Researcher: The target is a chorismate mutase domain-containing protein from Lactobacillales, possibly just one domain of it: MDQKNPLALPRQKIDAIDTQIIALLEERMTAVSDVVRIKKEEQIAILDSGREASLLENVRKRVVNEKYADTIVATFEDIMRQSRHYQNQQLED

The starting design is an 84-residue minibinder: SEVTRRLNAAYRELRRALGARRARRLHDGLADYMDERGVDWRDEEARRRAALEYAEEVRPQLTEEQFRLFRRTMLLNAAGEGAQ

Predicted structure:
Amino acid sequence: MDQKNPLALPRQKIDAIDTQIIALLEERMTAVSDVVRIKKEEQIAILDSGREASLLENVRKRVVNEKYADTIVATFEDIMRQSRHYQNQQLED
Amino acid sequence: SEVTRRLNAAYRELRRALGARRARRLHDGLADYMDERGVDWRDEEARRRAALEYAEEVRPQLTEEQFRLFRRTMLLNAAGEGAQ
């Protein structure tokens, strides 16, 4: 194998993994769209920060490699924040 | 959970008192308030303190009756699942 750039193989692996992450995030947003419909119908608040704290604790418990735990939890914090922003946008119209 | 059920009931009262759009904007603003101050969302005491501080910042926009309802709703929002 002719390796002129030592980052080429790690980057290819990351690119392939990112394709899977994008597909899963789309699937997650499809479920969020169902959640938005229900919250509108039932007049339920978008924000429940106590529940989000419990979900983040669950995320941390499921991380196997502890050296990645803080990063993965922070990533899920951002996923949940963007989900709330999307939900708010859908309810404003 | 019981906290979630109480939150949903309080939020519906807040919607009746303020209107749906205003209730949503003010209620959901707690999330941005906590993020701007670097509140650790897993820390229940920090969330509770932030909820009370945020309610006081919103207070000038509300009547006293609306403020009491809003403050209660903020505290329910900050409560953990199995909270008091």

Where do they meet?

Modeller: The site centres on the target's loop from Gln43 to Asp48, with the helical residues on either side and another helical stretch around Asn88. All structures here are computed, as are the effects on binding, and nothing is measured. Each variant is compared with the template, the best design so far.

Researcher: Take Asp35Glu and Glu81Tyr. The binder's Asp35 grazes target Arg81 and Arg84, and its Glu81 forms a salt bridge with target Arg51.

Modeller: The pair is predicted to weaken binding greatly, and no reliable pose emerges. Tyrosine cannot keep the salt bridge, but either edit could be responsible.

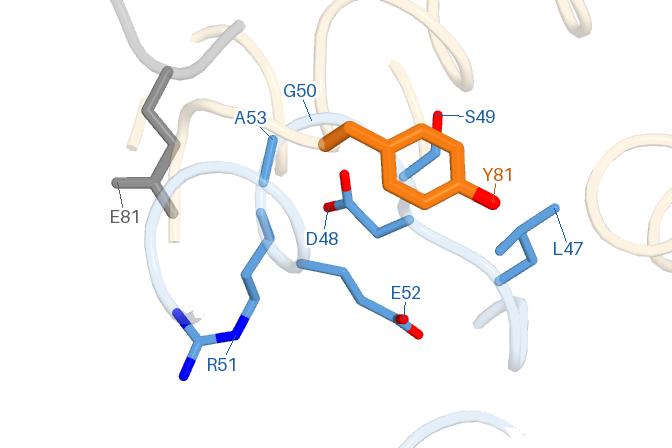
Glu81Tyr laid onto the template's pose near target Asp48 and Arg51, with the old side chain gray, the new one orange and target residues blue. Each close-up shows one of several predicted models, with close polar atoms joined by dashes; the description keeps to bonds found in a majority of the models.

Researcher: What about Asp28Arg, Asp32Arg and Ala79Arg? Asp28 hydrogen-bonds to target Asn88, while Asp32 and Ala79 just brush target His85 and Gly50.

Modeller: Predicted affinity falls, and the binder's placement is uncertain. Swapping acids for arginines may be unfavorable beside a target helix that carries Arg81 and Arg84.

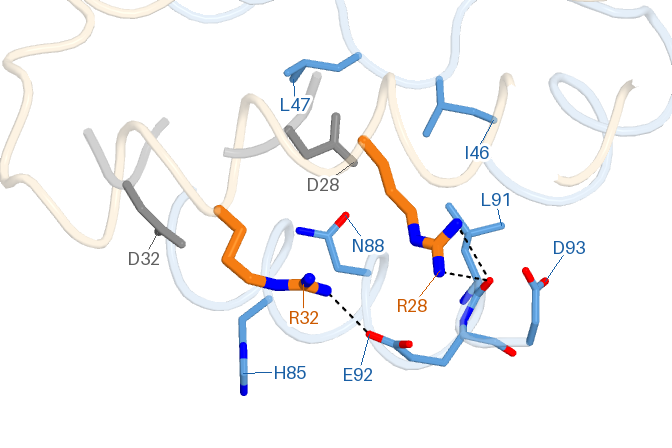
Asp28Arg and Asp32Arg beside target Leu47, His85 and Asn88.

Researcher: And Leu7Lys with Arg24His? Leu7 lies against the target's Asp48, and Arg24 against its Leu91.

Modeller: This variant is predicted to bind far more tightly and becomes the template. Lys7 keeps the packing and adds a salt bridge to Asp48. His24 retains Leu91 and also packs against and hydrogen-bonds to target Asn88. Both edits plausibly help by giving a polar target group a complementary partner.

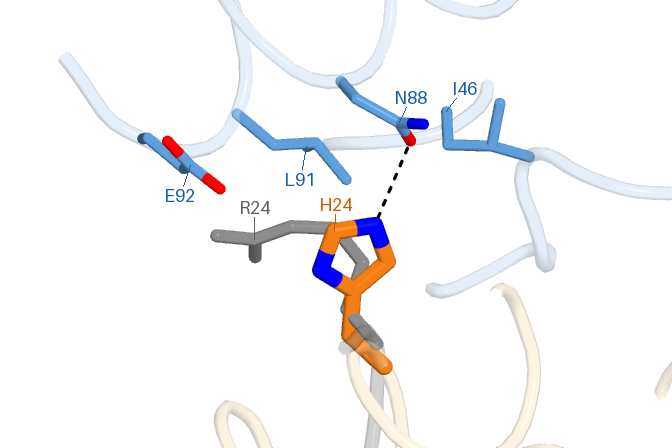
Arg24His with target Ile46, Asn88 and Leu91.

Researcher: Consider Ala31Leu, Ala79Phe and Ala83Gly. Ala31 rests on target Leu47, Ala79 skims target Gly50, and Ala83 has no lasting contact.

Modeller: They bring a large predicted loss, with no dependable pose. The space against Leu47 may be too tight for leucine, though the other edits cloud that inference.

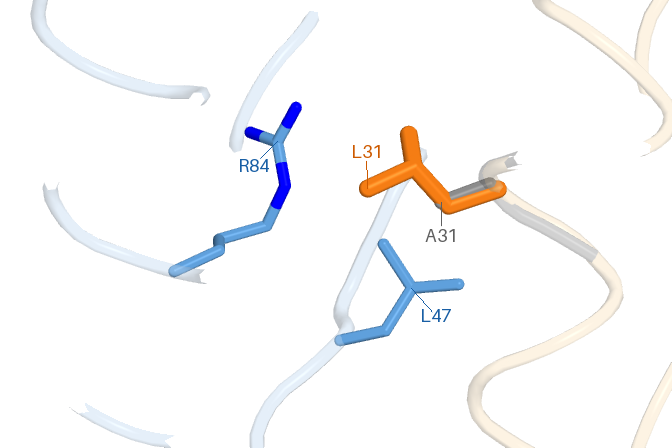
Ala31Leu near target Leu47 and Arg84.

Researcher: How do Tyr11Arg and Glu81Asp fare? Tyr11 covers the target's Gln43, Ile44 and Ala45. In this template, Glu81 only grazes target Ser54.

Modeller: Predicted affinity falls sharply, and the complex is unresolved. Tyr11 has more contact to lose, so replacing its broad ring with a flexible, charged chain is the likelier cause.

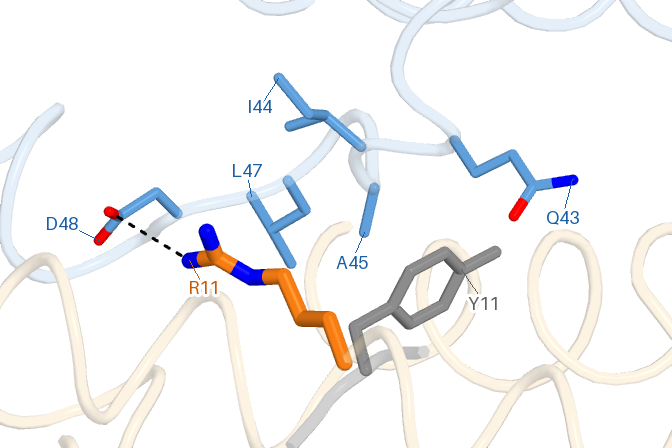
Tyr11Arg at target Gln43, Ile44 and Ala45.

Researcher: What of Arg12Glu and Arg42Tyr? The binder's Arg12 hydrogen-bonds to the backbone of target Glu42. Its Arg42 touches target Leu56 and Val73, close to the like charge of target Arg60.

Modeller: Together they are predicted to diminish binding severely. Tyr42 packs against target Leu56 and Glu57, but Glu12 loses steady contact. Glutamate cannot donate the old hydrogen bond and may be repelled by target Glu42, which probably outweighs any relief near Arg60.

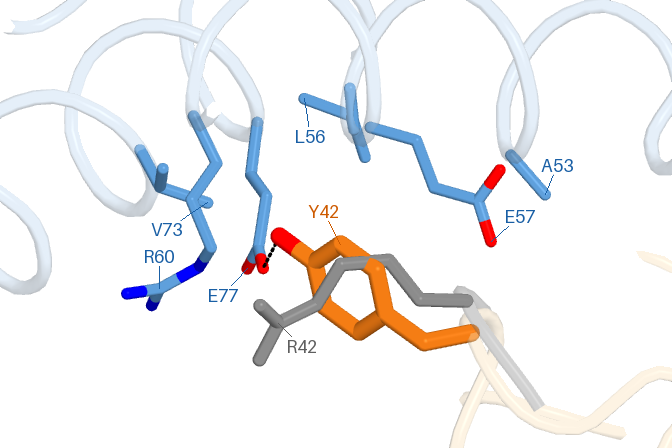
Arg42Tyr among target Leu56, Glu57, Arg60 and Val73.

Researcher: Take Arg15Met and Arg47Trp, where the binder's arginines lean on target Gln43 and Ser49, respectively.

Modeller: A steep predicted loss follows, without a trustworthy pose. Both edits put hydrophobic groups against polar residues, and the rigid tryptophan may also fit poorly.

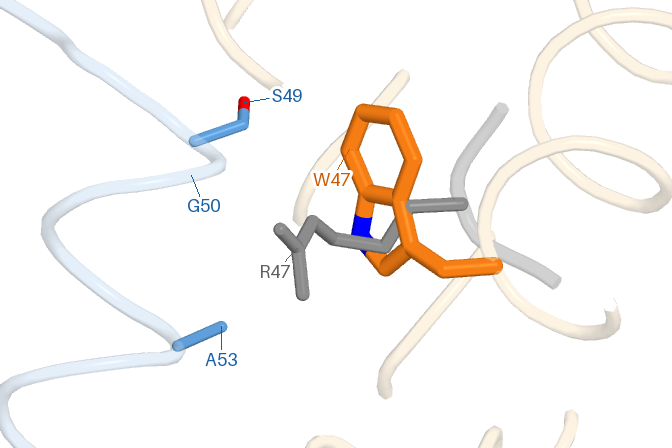
Arg47Trp facing target Ser49, Gly50 and Ala53.

Researcher: What about Tyr11Phe, Arg15Lys and Ala78Ser? Tyr11 spans target Gln43 to Ala45, Arg15 also meets Gln43, and Ala78 lightly touches target Ser49 and Gly50.

Modeller: These are predicted to weaken binding markedly. Phe11 keeps Ile44 and Ala45 but loses Gln43, Lys15 hardly reaches Gln43, and Ser78 adds nothing. The binder's Asp28 also shifts its hydrogen bond from target Asn88 to the backbone of target Leu47. Tyrosine's hydroxyl and arginine's reach may matter, although binder Arg12 picks up some contact with Gln43.

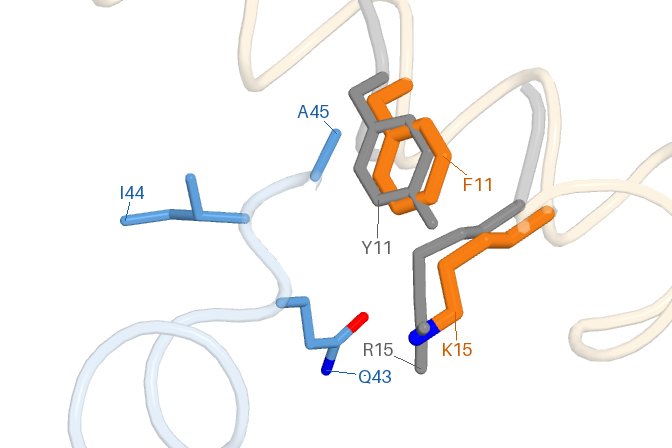
Tyr11Phe and Arg15Lys beside target Gln43, Ile44 and Ala45.

Researcher: And Arg42Ile with Glu81Tyr? The binder's Arg42 sits against target Leu56 and Val73, near target Arg60, while Glu81 brushes target Ser54.

Modeller: The pair is predicted to strengthen binding and is carried forward. Ile42 packs against target Leu56 and Glu57 without the charge repulsion. Tyr81 hydrogen-bonds to target Asp48 and lies across it, Gly50 and Arg51. The earlier loss with Glu81Tyr therefore probably reflects Asp35Glu or the different template, in which Glu81 had a salt bridge to give up.

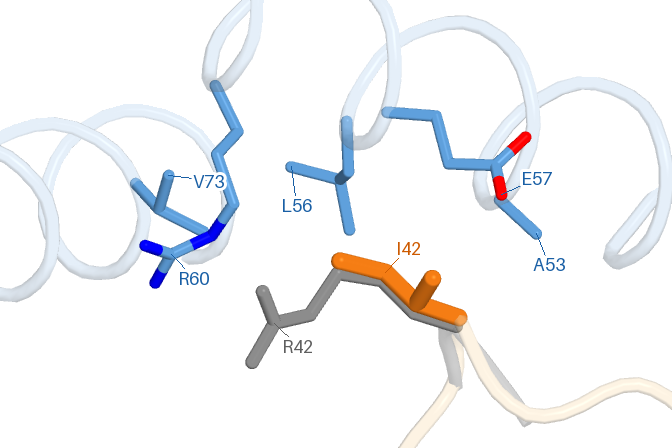
Arg42Ile with target Leu56, Glu57 and Arg60.

Researcher: Consider Lys7Gln and Asp28Glu. Lys7 has its salt bridge to target Asp48, and Asp28 its hydrogen bond to target Asn88.

Modeller: This variant is predicted to bind more weakly. Gln7 scarcely contacts Asp48. The longer Glu28 hydrogen-bonds to the backbone of target Ile46 and Leu47 instead, and packs against them and Asn88. Those additions apparently fail to repay the lost interactions, which suggests that the charge at position 7 is useful.

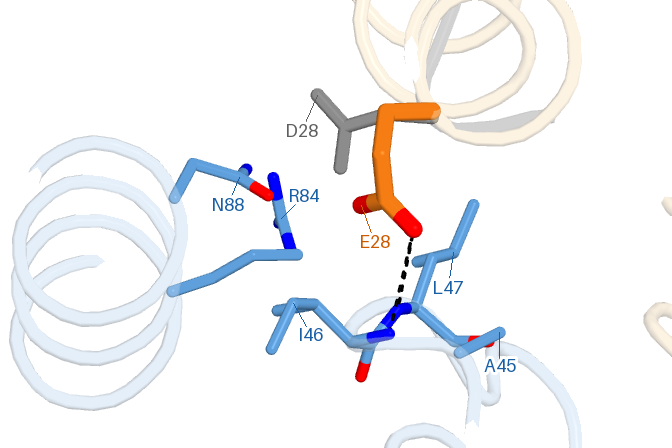
Asp28Glu near target Ile46, Leu47 and Asn88.

Researcher: How about Leu30Ile and Tyr81Leu? Leu30 contacts target Leu47. Tyr81 bonds to target Asp48 and covers Gly50 and Arg51.

Modeller: Predicted affinity falls. Ile30 still meets Leu47, but Leu81 only skims target Arg51 and Ser54, and the binder's Asn77 loses its hold on Leu47. Leucine has neither a flat ring nor a hydroxyl, a likely disadvantage on this polar patch.

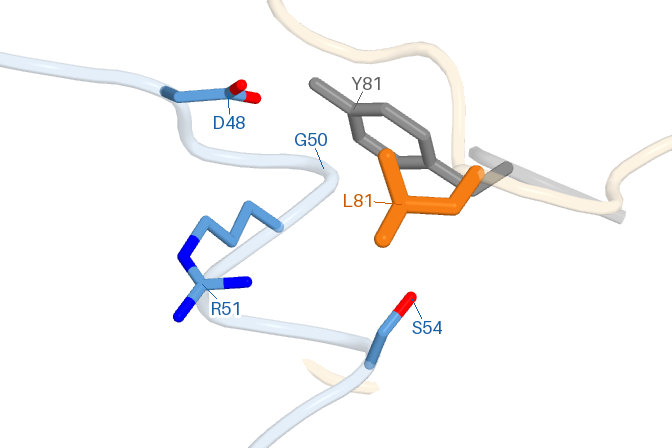
Tyr81Leu beside target Asp48, Gly50, Arg51 and Ser54.

Researcher: Take Asp28Tyr, Leu30Ile and Asp35Leu. Asp28 bonds to target Asn88, Leu30 rests on target Leu47, and Asp35 now forms a salt bridge with target Arg81.

Modeller: They are predicted to diminish binding. Tyr28 packs against target Ile46, Arg84 and Asn88, and Leu35 against Arg81, but the hydrogen bond and salt bridge disappear. Ile30 makes only glancing contact, and binder Asn77 again loses Leu47. Packing seems a poor substitute for acids along this basic target helix.

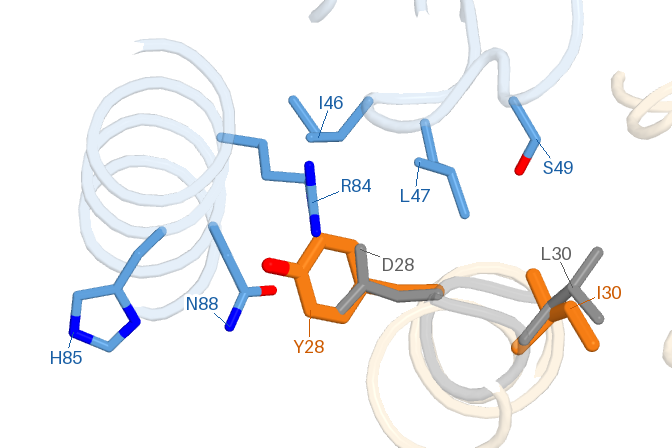
Asp28Tyr and Leu30Ile with target Ile46, Leu47, Arg84 and Asn88.

Researcher: What of Asp28Arg, Ala31Ile and Ala79Pro? The old residues contact the target's Asn88, Leu47 and, faintly, Gly50.

Modeller: The predicted loss is large, and no pose is convincing. Arginine at 28 and extra bulk at 31 each appeared in an earlier loss, so both are suspect, though proline could also distort the binder's loop.

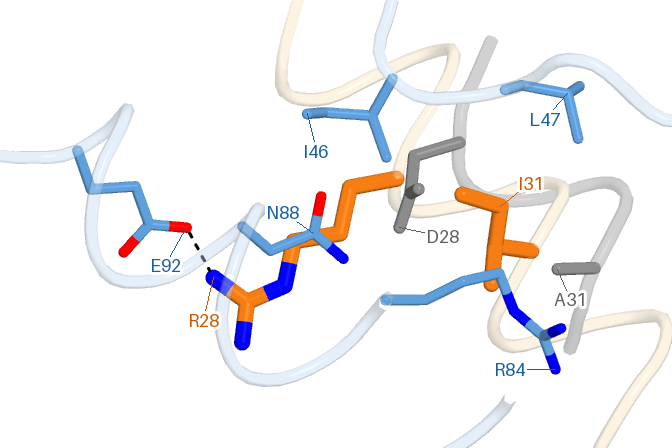
Asp28Arg and Ala31Ile near target Leu47, Arg84 and Asn88.

Researcher: And Trp41Tyr, Ile42Leu and Arg47Leu? The binder's Trp41 spans target Leu47, Ser49 and Glu52. Its Ile42 meets target Leu56 and Glu57, and its Arg47 meets target Ser49 and Ala53.

Modeller: These are predicted to weaken binding. Leu42 keeps the same partners, but Tyr41 contacts only Glu52 and Leu56, and the new leucine at 47 hardly reaches the target. Binder Asn77 also loses some hydrogen bonds while gaining another. The smaller side chains probably leave the area around target Ser49 less well covered.

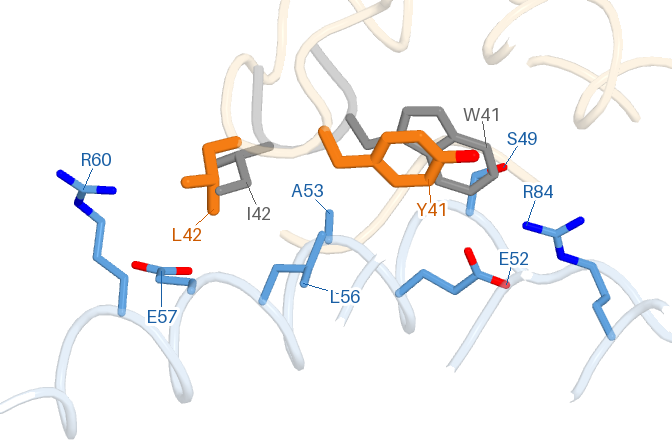
Trp41Tyr and Ile42Leu facing target Ser49, Glu52, Leu56 and Glu57.

Researcher: Consider His27Val, Leu30Phe and Ala79Val. His27 and Leu30 both lie against target Leu47, and Ala79 grazes target Gly50.

Modeller: The combination is predicted to boost binding and becomes the template. Phe30 covers target Ser49 as well as Leu47, while both valines touch only lightly. Elsewhere, binder Arg12 gains a salt bridge to target Glu42, and the backbone of binder Tyr81 bonds to target Ser54. The larger ring may improve the fit, but its contribution isn't isolated.

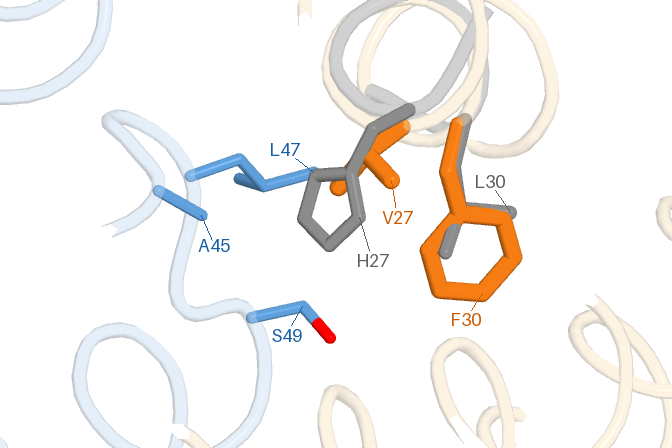
Leu30Phe and His27Val around target Ala45, Leu47 and Ser49.

Researcher: What about Tyr11Ser, Tyr81Ser and Gly82His? Tyr11 covers target Gln43 to Ala45, Tyr81 engages target Asp48, Gly50, Arg51 and Ser54, and Gly82 brushes Ser54.

Modeller: Predicted affinity falls a long way. Ser11 hydrogen-bonds to the backbone of Gln43 and Ala45, Ser81 retains only Arg51 and Ser54, and His82 finds no steady partner. The new bonds probably cannot replace the surface buried by the rings.

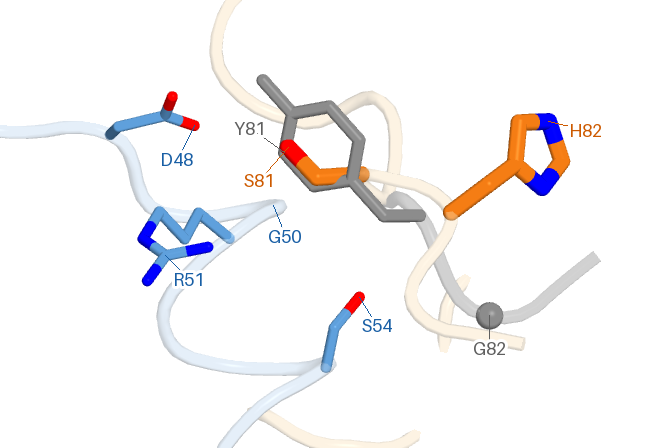
Tyr81Ser and Gly82His near target Asp48, Gly50, Arg51 and Ser54.

Researcher: How do Asn8Trp and Arg47His fare? The binder's Asn8 sits on target Ile44, and its Arg47 on target Ser49 and Ala53.

Modeller: The variant is predicted to bind much more weakly, with its placement in doubt. Tryptophan may crowd Ile44, and histidine lacks arginine's reach, but the two effects cannot be separated.

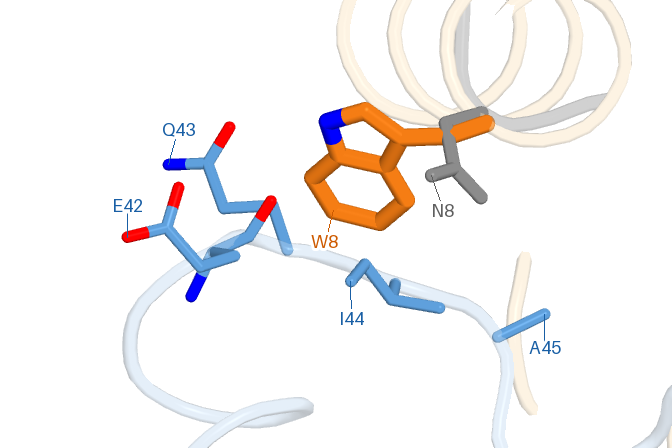
Asn8Trp laid onto the template's pose beside target Glu42, Gln43, Ile44 and Ala45.

Researcher: And His24Asp with Asn77Thr? His24 now rests on target Ile46 and Leu91. Asn77 uses its side chain and backbone to hydrogen-bond with target Leu47, Ser49 and Gly50.

Modeller: They give a large predicted loss and no credible pose. The shorter, branched threonine probably cannot reproduce that network, and aspartate puts a charge against hydrophobic residues.

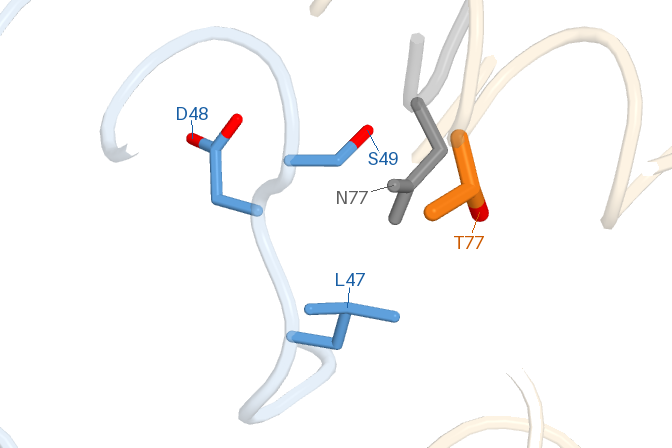
Asn77Thr at target Leu47, Asp48 and Ser49.

Researcher: Which design is best overall?

Modeller: It carries Leu7Lys, Arg24His, His27Val, Leu30Phe, Arg42Ile, Ala79Val and Glu81Tyr. It is predicted to bind far more tightly than the start, and its interface is modelled with confidence.

Its sequence is: SEVTRRKNAAYRELRRALGARRAHRLVDGFADYMDERGVDWIDEEARRRAALEYAEEVRPQLTEEQFRLFRRTMLLNAVGYGAQ

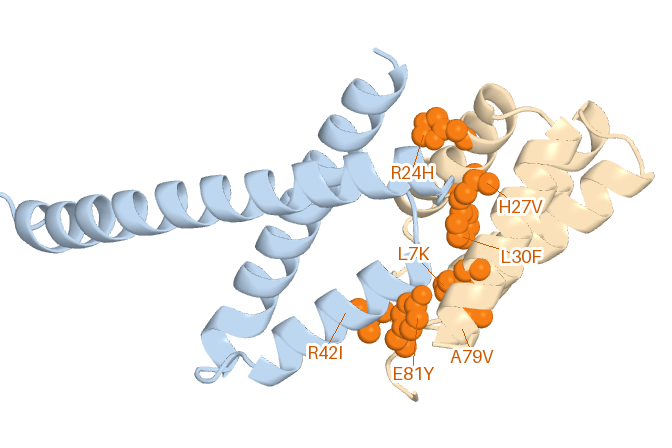
The whole final complex, with the target pale blue, the binder pale orange and side chains that differ from the start as orange spheres.

Researcher: So what does this target want from a binder?

Modeller: The predictions favor close coverage of the target's loop and the helix after it. The binder's Phe30, small Ala31 and Trp41 surround target Leu47, while Asn77 supplies hydrogen bonds to Leu47, Ser49 and Gly50. Tyrosines at binder positions 11 and 81 provide broad faces, and arginines at 15 and 47 provide reach to target Gln43 and Ser49.

Around that centre, they favor matched charges: binder Lys7 for target Asp48, Arg12 for target Glu42, and Asp35 for target Arg81. Binder Asp28 suits target Asn88, His24 suits target Ile46 and Leu91, and an uncharged Ile42 suits target Leu56, near Arg60.

The predictions argue against bulk at binder positions 8 and 31, arginine at 28, acids at 12 and 24, and replacing the tyrosines, Trp41 or Asn77. Since every variant combines edits, each preference for a single position remains an inference.